Reading a binder for a ParE-like toxin domain, one change at a time

A lysine on a helix of the target is the most distinctive feature of this site. Its long side chain ends in a positive charge, and the starting binder surrounds it with two acids and two greasy residues. The target is a ParE-like toxin domain-containing protein from viruses; ParE toxins are best known as the toxic half of toxin-antitoxin pairs. Every pose, contact and ranking described here is calculated by computer, and none has been measured in a laboratory.

Target sequence: MKKQVQLINGNFMRLHYKPQKKIIEKATKVANDFVSGTVRPRKLSNGLFQVLDISRTERIVIDKEKQIHLMSHEKYNDFVNQR

Starting binder, 94 residues: SLEDLIGTLTLIVNIDDKDKIKAVKAALEKAAKEHDFTVTITYDKDDGVYEFSITKKGMKSLTLLSIIFKALGKNLLNLPNITIIVEEDDDDDQ

Structure prediction before any mutation:
């Protein structure tokens, strides 16, 4: 099963877990701001990922293919360290 | 296969305007009759949002999204705080 949030300009954000509605709403706004160029993500030291923080535990990750992912803290650590 | 495909849209609408919610509901219910899909509407008191769940078996989620965008039309312009979650369950491995 694939679960995605519709973003602006034909973009999608892939959900890697089932977040609370408040988190989805906030992440969608941040992701749309990223797509529109009004927010800039921080770049990880490994050079492979860009990150937007949503909360203490939830992250938006942009990979090298420019795919947008919403992750919990545990999934985020696994995803960025296995690369 | 397409016959095992289930397209699901979830619209999370964060708005207090009852007239706008009524307009969205009417538009979605009309489209449901025209295209034979299911619409369920829930109000989440804890989050203060309306949730519209739209499901159609045998339809790709992006096709369903296109139908729903057309059905909502101008109502989308009046919903600045809408979140649209697109799901597609095409795994028929039983």

The lysine is the target's K21. In the starting model the binder's D44 and E51 form salt bridges with it, while I12 and V49 lie against it. Elsewhere, the binder's fourth strand runs beside the target's first strand, where the backbones of I84, V86 and E88 hydrogen-bond with the target's Q6, Q4 and K2. The side chain of I85 rests on the target's K3 and I24, E87 lies along K3, and L62, on the binder's second helix, covers F12.

Each trial makes one or two changes to the incumbent, the best design so far. Try to guess each answer before reading it.

What happens when L becomes F at position 65 and T becomes Q at position 83? The incumbent is the starting design. L65, on the second helix, only grazes the target's Q6. T83, on the fourth strand, makes light contact with V5, I24, E25 and T28.
Prediction: the variant ranks lower than the incumbent, which stays. The model does not settle on a reliable pose, so the new contacts can't be read. One likely reason is that Q83 brings a longer, polar side chain to a spot lined partly by the greasy V5 and I24, but the two changes are not separated.

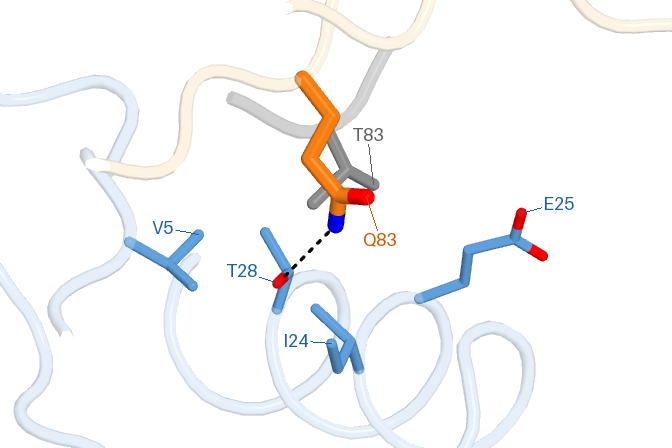
T83Q up close, with the old side chain in gray, the new one in orange and the target's V5, I24, E25 and T28 in blue. Throughout, dashed lines are the polar contacts of just the one model drawn; the text goes by what most predictions agree on, which may be fewer bonds.

Does it matter if N becomes D at position 81 and E becomes K at position 88? N81 sits in a loop with no steady contact to the target. E88, on the fourth strand, hydrogen-bonds with K2 through its backbone.
Prediction: there is no real difference in rank, and the incumbent stays. K88 keeps the backbone bond, which does not depend on the side chain, and now lies against the target's Q4. The binder's D89 picks up a salt bridge with K2, while I85 loses its contact with I24. These gains and losses may roughly cancel.

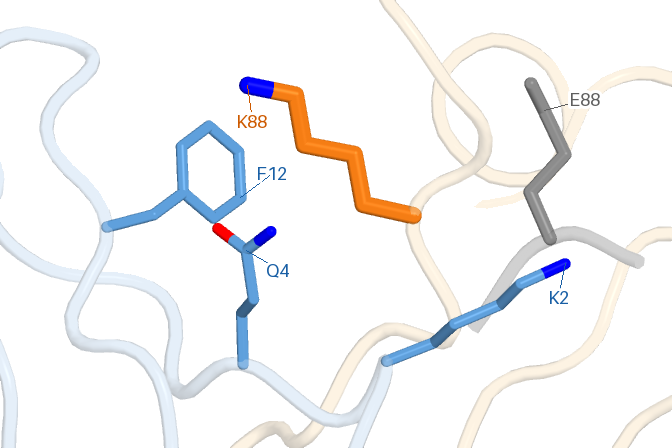
E88K with the old binder laid onto the new pose, beside the target's K2, Q4 and F12.

Can the binder do without two acids near the lysines, with D to G at position 44 and D to I at position 47? D44, on the second strand, forms a salt bridge with the target's K21. D47, in the loop that follows, brushes K21 and K22.
Prediction: the modelled interaction gets weaker, and the incumbent stays. No dependable pose emerges to show new contacts. G44 has no charge to offer K21, which probably accounts for part of the loss, though the share due to I47 is unknown.

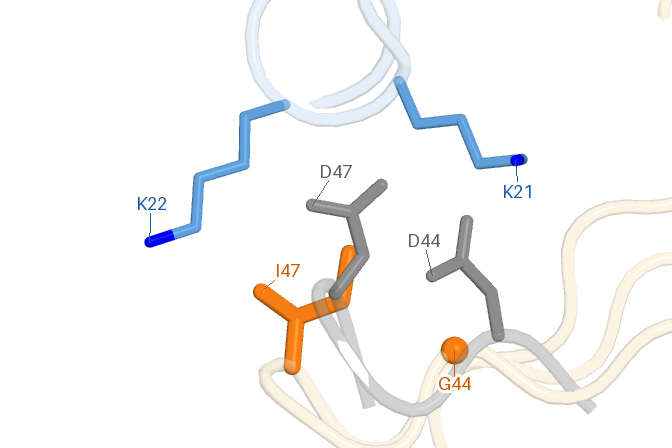
D44G and D47I, shown with the target's K21 and K22.

What if D becomes Q at position 47 and T becomes H at position 83? D47 still brushes K21 and K22 from its loop, and T83 still lies lightly against V5, I24, E25 and T28.
Prediction: this pair ranks lower, so the incumbent is unchanged. Once more the pose is too uncertain to give contacts. H83 is a bulkier, polar ring beside V5 and I24, which may suit that spot poorly, but Q47 could be contributing too.

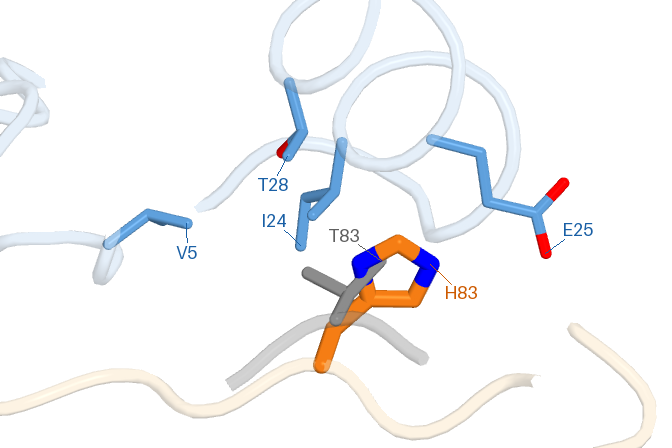
T83H, shown with the target's V5, I24, E25 and T28.

Does one extra carbon help, with V to I at position 49? V49, on the third strand, lies against the target's K21.
Prediction: the rank hardly moves, and the incumbent stays. I49 leaves K21 and only skims K22 and E25. Around it, the binder's D47 gains a salt bridge with K22 while D44 loses its own with K21. One charge pairing seems to replace another, which would fit the flat result.

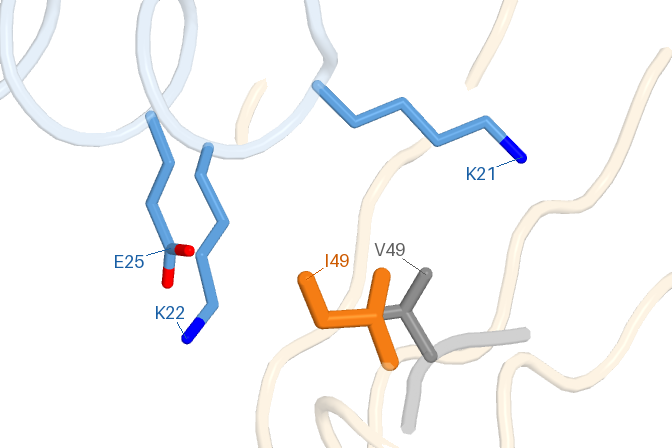
V49I, shown with the target's K21, K22 and E25.

What do two greasy residues do on the fourth strand, with T to V at position 83 and E to L at position 88? T83 has its light contacts with V5, I24, E25 and T28. E88 has its backbone hydrogen bond with K2.
Prediction: the variant ranks far higher and becomes the new incumbent. V83 now sits firmly against the same four target residues, and L88 keeps the backbone bond with K2. A nonpolar side chain at 83 is a natural partner for V5 and I24, which probably helps. The two changes came together, so neither can claim the gain alone.

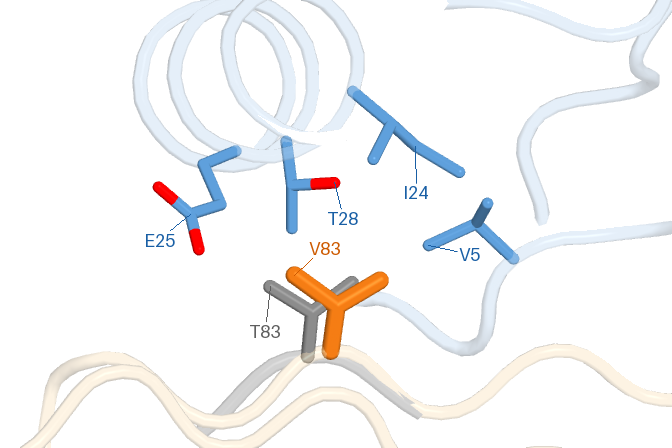
T83V, shown with the target's V5, I24, E25 and T28.

Does reversing a charge away from the target matter, with D to K at position 16? D16 lies in a loop and has no steady contact with the target.
Prediction: the variant ranks about level, and the incumbent, now carrying V83 and L88, stays. K16 finds no steady target contact either, so little change is expected.

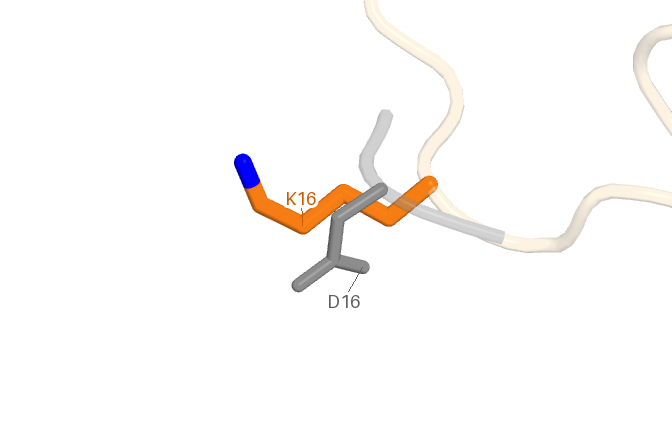
D16K, with no target residue close enough to be drawn.

What if D47 loses its charge but keeps nearly its size, with D to N at position 47? In the incumbent, D47 rests against the target's K21 from its loop.
Prediction: the modelled interaction gets stronger, and the design with N47 becomes the incumbent. N47 rests against K21 just as D47 did. The contacts don't explain the gain, and charge alone would have suggested the opposite, since an acid normally suits a lysine.

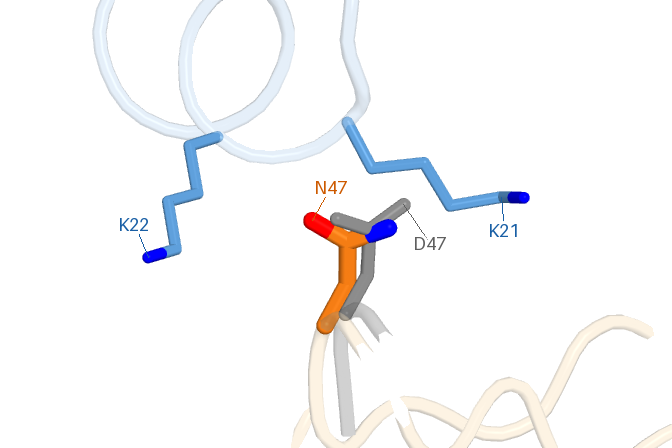
D47N, shown with the target's K21 and K22.

How do two charge changes fare together, with N to D at position 14 and E to R at position 51? N14, in a loop, hydrogen-bonds to the target's E25 and lies against it. E51, on the third strand, forms a salt bridge with K21.
Prediction: the pair ranks far lower, and the incumbent stays. The model offers no trustworthy pose. Both changes set like charges near each other, D14 by the target's E25 and R51 by its K21, so repulsion is a reasonable guess. How the loss divides between them is unknown.

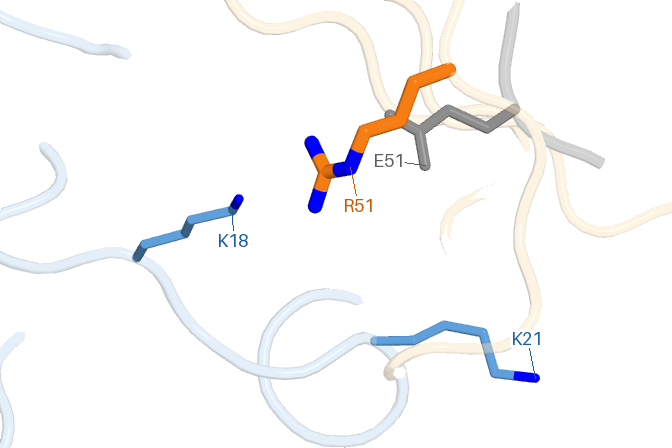
E51R, shown with the target's K18 and K21.

Is a slightly smaller residue enough at position 85, with I to V there and L to K at position 88? I85 rests on the target's K3 and I24. L88 lies against Q4 and keeps its backbone bond with K2.
Prediction: the modelled interaction gets much weaker, leaving the incumbent in place. V85 still reaches K3 but not I24. K88 keeps both of its contacts. E87 gains contact with M1, while D90 loses a hydrogen bond to the backbone of M1. The shorter V85 giving up greasy contact with I24 is a plausible part of the cost, though K88 may add to it.

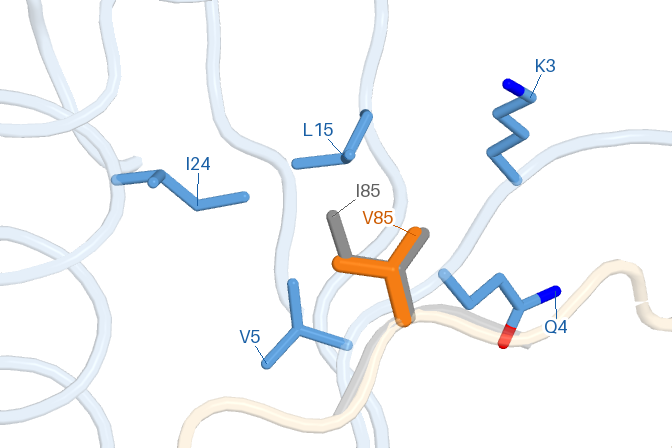
I85V, shown with the target's K3, Q4, V5, L15 and I24.

What follows from V to L at position 86 and E to R at position 87? Both sit on the fourth strand. The backbone of V86 hydrogen-bonds with the target's Q4, and E87 lies along K3 and forms a salt bridge with it.
Prediction: this variant falls far below the incumbent, which stays. The pose is too unsure for contacts to be listed. R87 would put a positive charge near K3, where a negative one had paired with it, and that probably hurts. The part played by L86 can't be told apart.

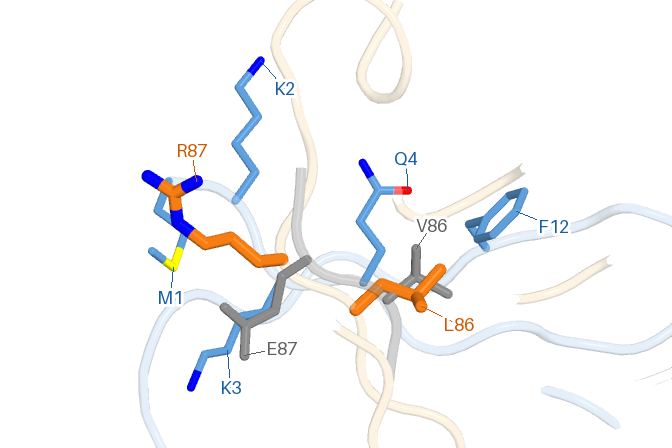
V86L and E87R, with the variant laid onto the earlier design's pose, beside the target's M1, K2, K3, Q4 and F12.

Can a greasy residue be reshaped and an acid replaced, with L to I at position 62 and D to T at position 90? L62, on the second helix, covers the target's F12. The side chain of D90, in the loop after the fourth strand, hydrogen-bonds to the backbone of M1.
Prediction: it ranks far lower, and the incumbent holds. Neither new residue keeps a steady contact with the target, so F12 loses one greasy neighbor and M1 loses a hydrogen bond. Both losses could matter, and the trial does not say which matters more.

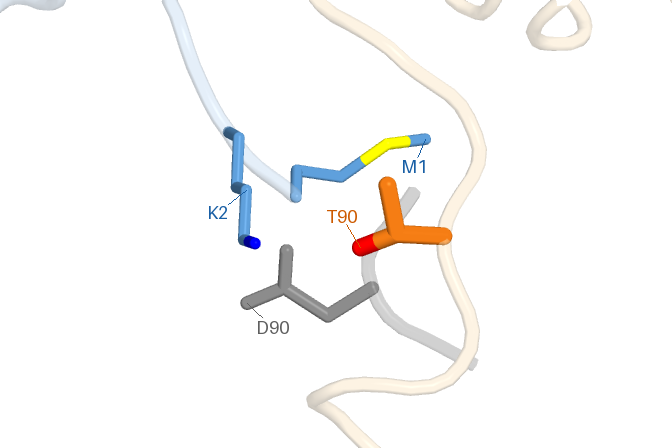
D90T, shown with the target's M1 and K2.

What about a longer, more flexible greasy residue, with L to M at position 62, alongside D to N at position 4? L62 covers the target's F12. D4 lies in a loop with no steady target contact.
Prediction: the variant ranks higher and becomes the incumbent, now with N4 and M62. M62 still covers F12, and the neighboring L65 now rests against Q6. M is nonpolar and pliable, which may suit F12 and leave room for L65. N4 touches nothing on the target, but its share in the gain is not isolated.

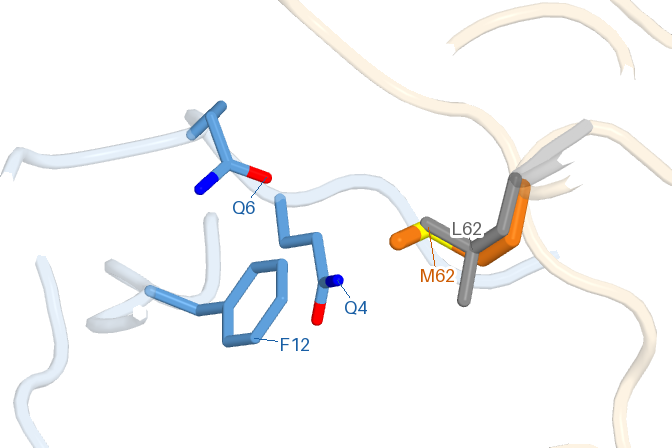
L62M, shown with the target's Q4, Q6 and F12.

Does the binder tolerate S to P at position 66 and P to A at position 80? S66 is on the second helix and P80 is in a loop. Neither has a steady contact with the target.
Prediction: the rank is essentially unchanged, and the incumbent stays. Both new residues remain out of contact, although I84 no longer lies against Q6. Proline often disturbs helices, so the absence of a penalty is surprising, and the contacts don't explain it.

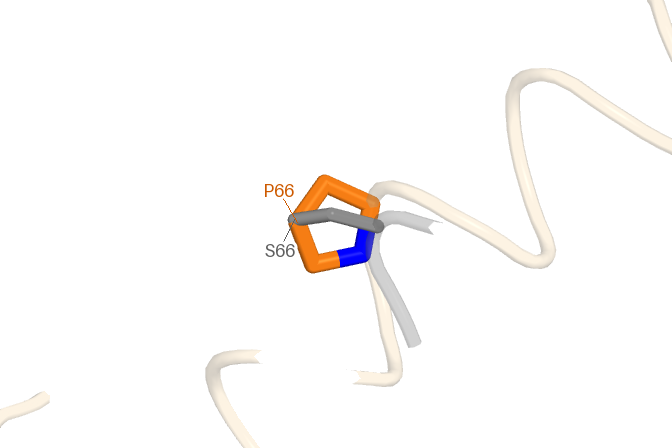
S66P, with no target residue close enough to be drawn.

What if the same P to A change at position 80 is joined by G to R at position 58? G58 is in a loop, and like P80 it has no steady target contact.
Prediction: the modelled interaction gets much weaker, and the incumbent stays. Neither new residue reaches the target. L79 gains contact with the target's I8, and L65 loses Q6. Since A80 also appears in the previous, level trial, R58 is the likelier culprit, but that is only an inference, and the contacts don't account for so large a drop.

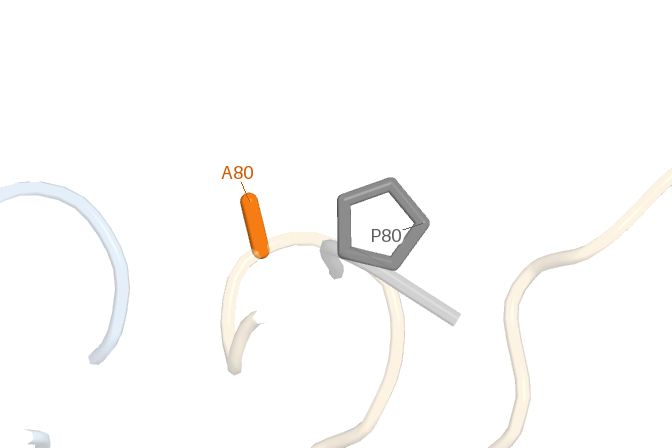
P80A, with no target residue close enough to be drawn.

How much does one acid on the fourth strand contribute, with E to G at position 87? E87 lies against the target's M1 and K3 and forms a salt bridge with K3.
Prediction: the variant ranks lower, and the incumbent is kept. G87 just grazes K2 and K3, and L65 loses its contact with Q6. This change stands alone, so the drop belongs to it. The missing negative charge beside K3 is the likely reason.

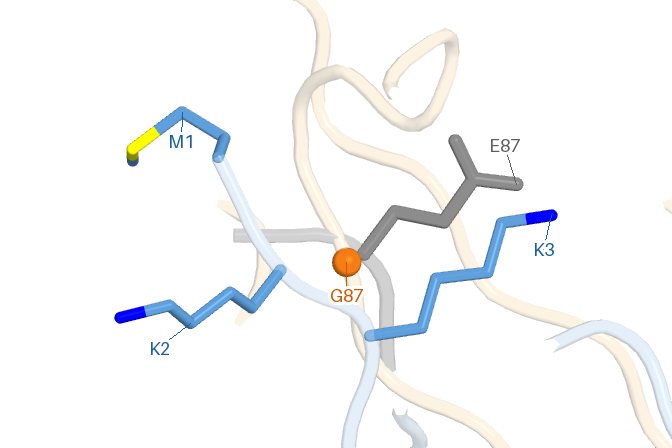
E87G, shown with the target's M1, K2 and K3.

Can a residue that never touches the target still matter, with I to K at position 15? I15 sits in a loop right after N14, and has no steady target contact.
Prediction: it ranks far lower, and the incumbent stays. K15 doesn't reach the target either, but N14 loses its hydrogen bond to E25, and L65 loses Q6. Swapping a greasy residue for a charged one may disturb the loop and so misplace N14, an indirect effect.

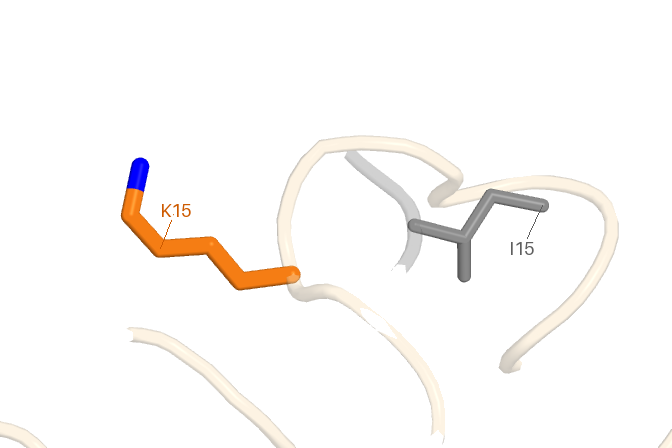
I15K with the old binder laid onto the new pose, and no target residue close enough to be drawn.

What does D to K do at position 46? D46 is in the same loop as N47, but makes no steady contact with the target.
Prediction: the variant comes out level with the incumbent, which stays. K46 also makes no steady contact, which fits the lack of change.

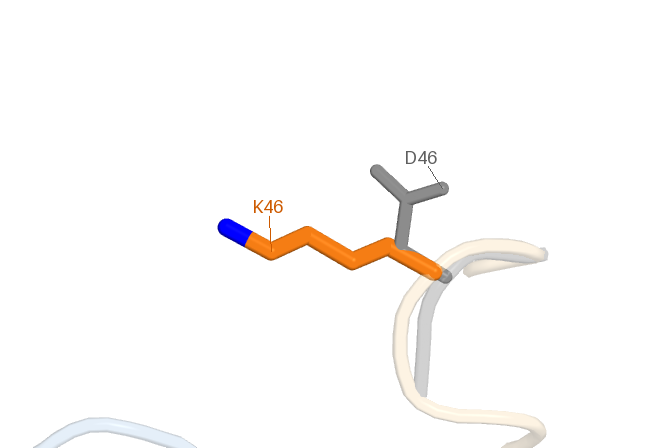
D46K, with no target residue close enough to be drawn.

What happens with F to L at position 69 and D to E at position 93? F69, on the second helix, lies against the target's Q6. D93, near the end of the chain, has no steady target contact.
Prediction: the ranking is about the same, and the incumbent stays. L69 only skims Q6, while E93 gains a salt bridge with K2. L65 moves its contact from Q6 to F12. The new charge pairing may offset the lost aromatic contact.

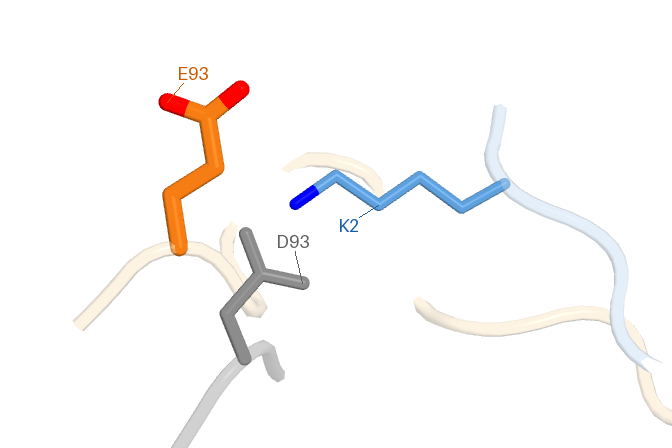
D93E with the old binder laid onto the new pose, beside the target's K2.

The overall best is therefore the design carrying N4, N47, M62, V83 and L88. It ranks far higher than the starting design, and its modelled interface is a confident one.

Best design: SLENLIGTLTLIVNIDDKDKIKAVKAALEKAAKEHDFTVTITYDKDNGVYEFSITKKGMKSMTLLSIIFKALGKNLLNLPNIVIIVELDDDDDQ

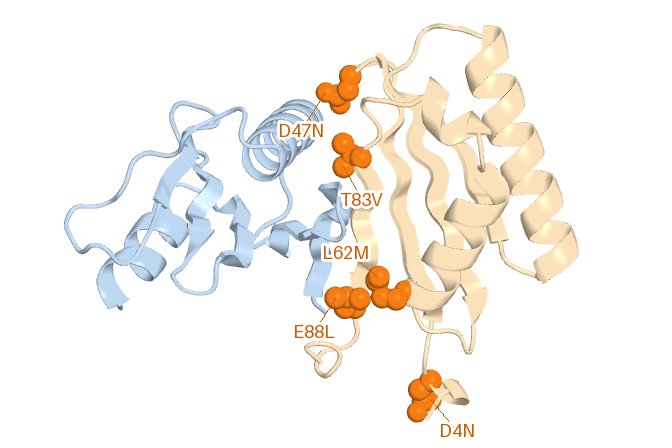
The whole complex, with the target in pale blue, the binder in pale orange and the side chains that differ from the start as orange spheres.

What does this target want from a binder? The predictions favor a strand laid beside the target's first strand, with the backbones of positions 84, 86 and 88 bonding to Q6, Q4 and K2. Between those positions, the side chains do distinct jobs. Position 83 favors a compact greasy residue such as V against V5 and I24; the polar Q and H both rank lower there, though each was tried with a second change. Position 85 favors I, which spans K3 and I24. Position 87 favors an acid for K3: G alone ranks lower, and R, in a pair, far lower. Position 88 is less clear, because K is level in one pair and far lower in another.

Around K21, the predictions favor acids at 44 and 51, with I12 alongside. The salt bridge from 44 can lapse without a change in rank, as V49I shows, so it is helpful rather than proven essential. At 47, N does best, for reasons the contacts leave open. N14 is worth keeping for E25, as is the greasy I15 beside it, whose loss is costly by itself.

On the second helix, position 62 favors a flexible greasy residue, M or L, over F12; I ranks far lower, though paired with the loss of D90 and its bond to M1. Contacts with Q6 from 65 and 69 look more negotiable.

What the predictions advise against is positive charge facing the target's lysines at 51 or 87, and polar bulk at 83. Distance from the target is no guarantee of safety either: 16 and 46 accept a reversed charge, but 15 does not, and R at 58 is suspect.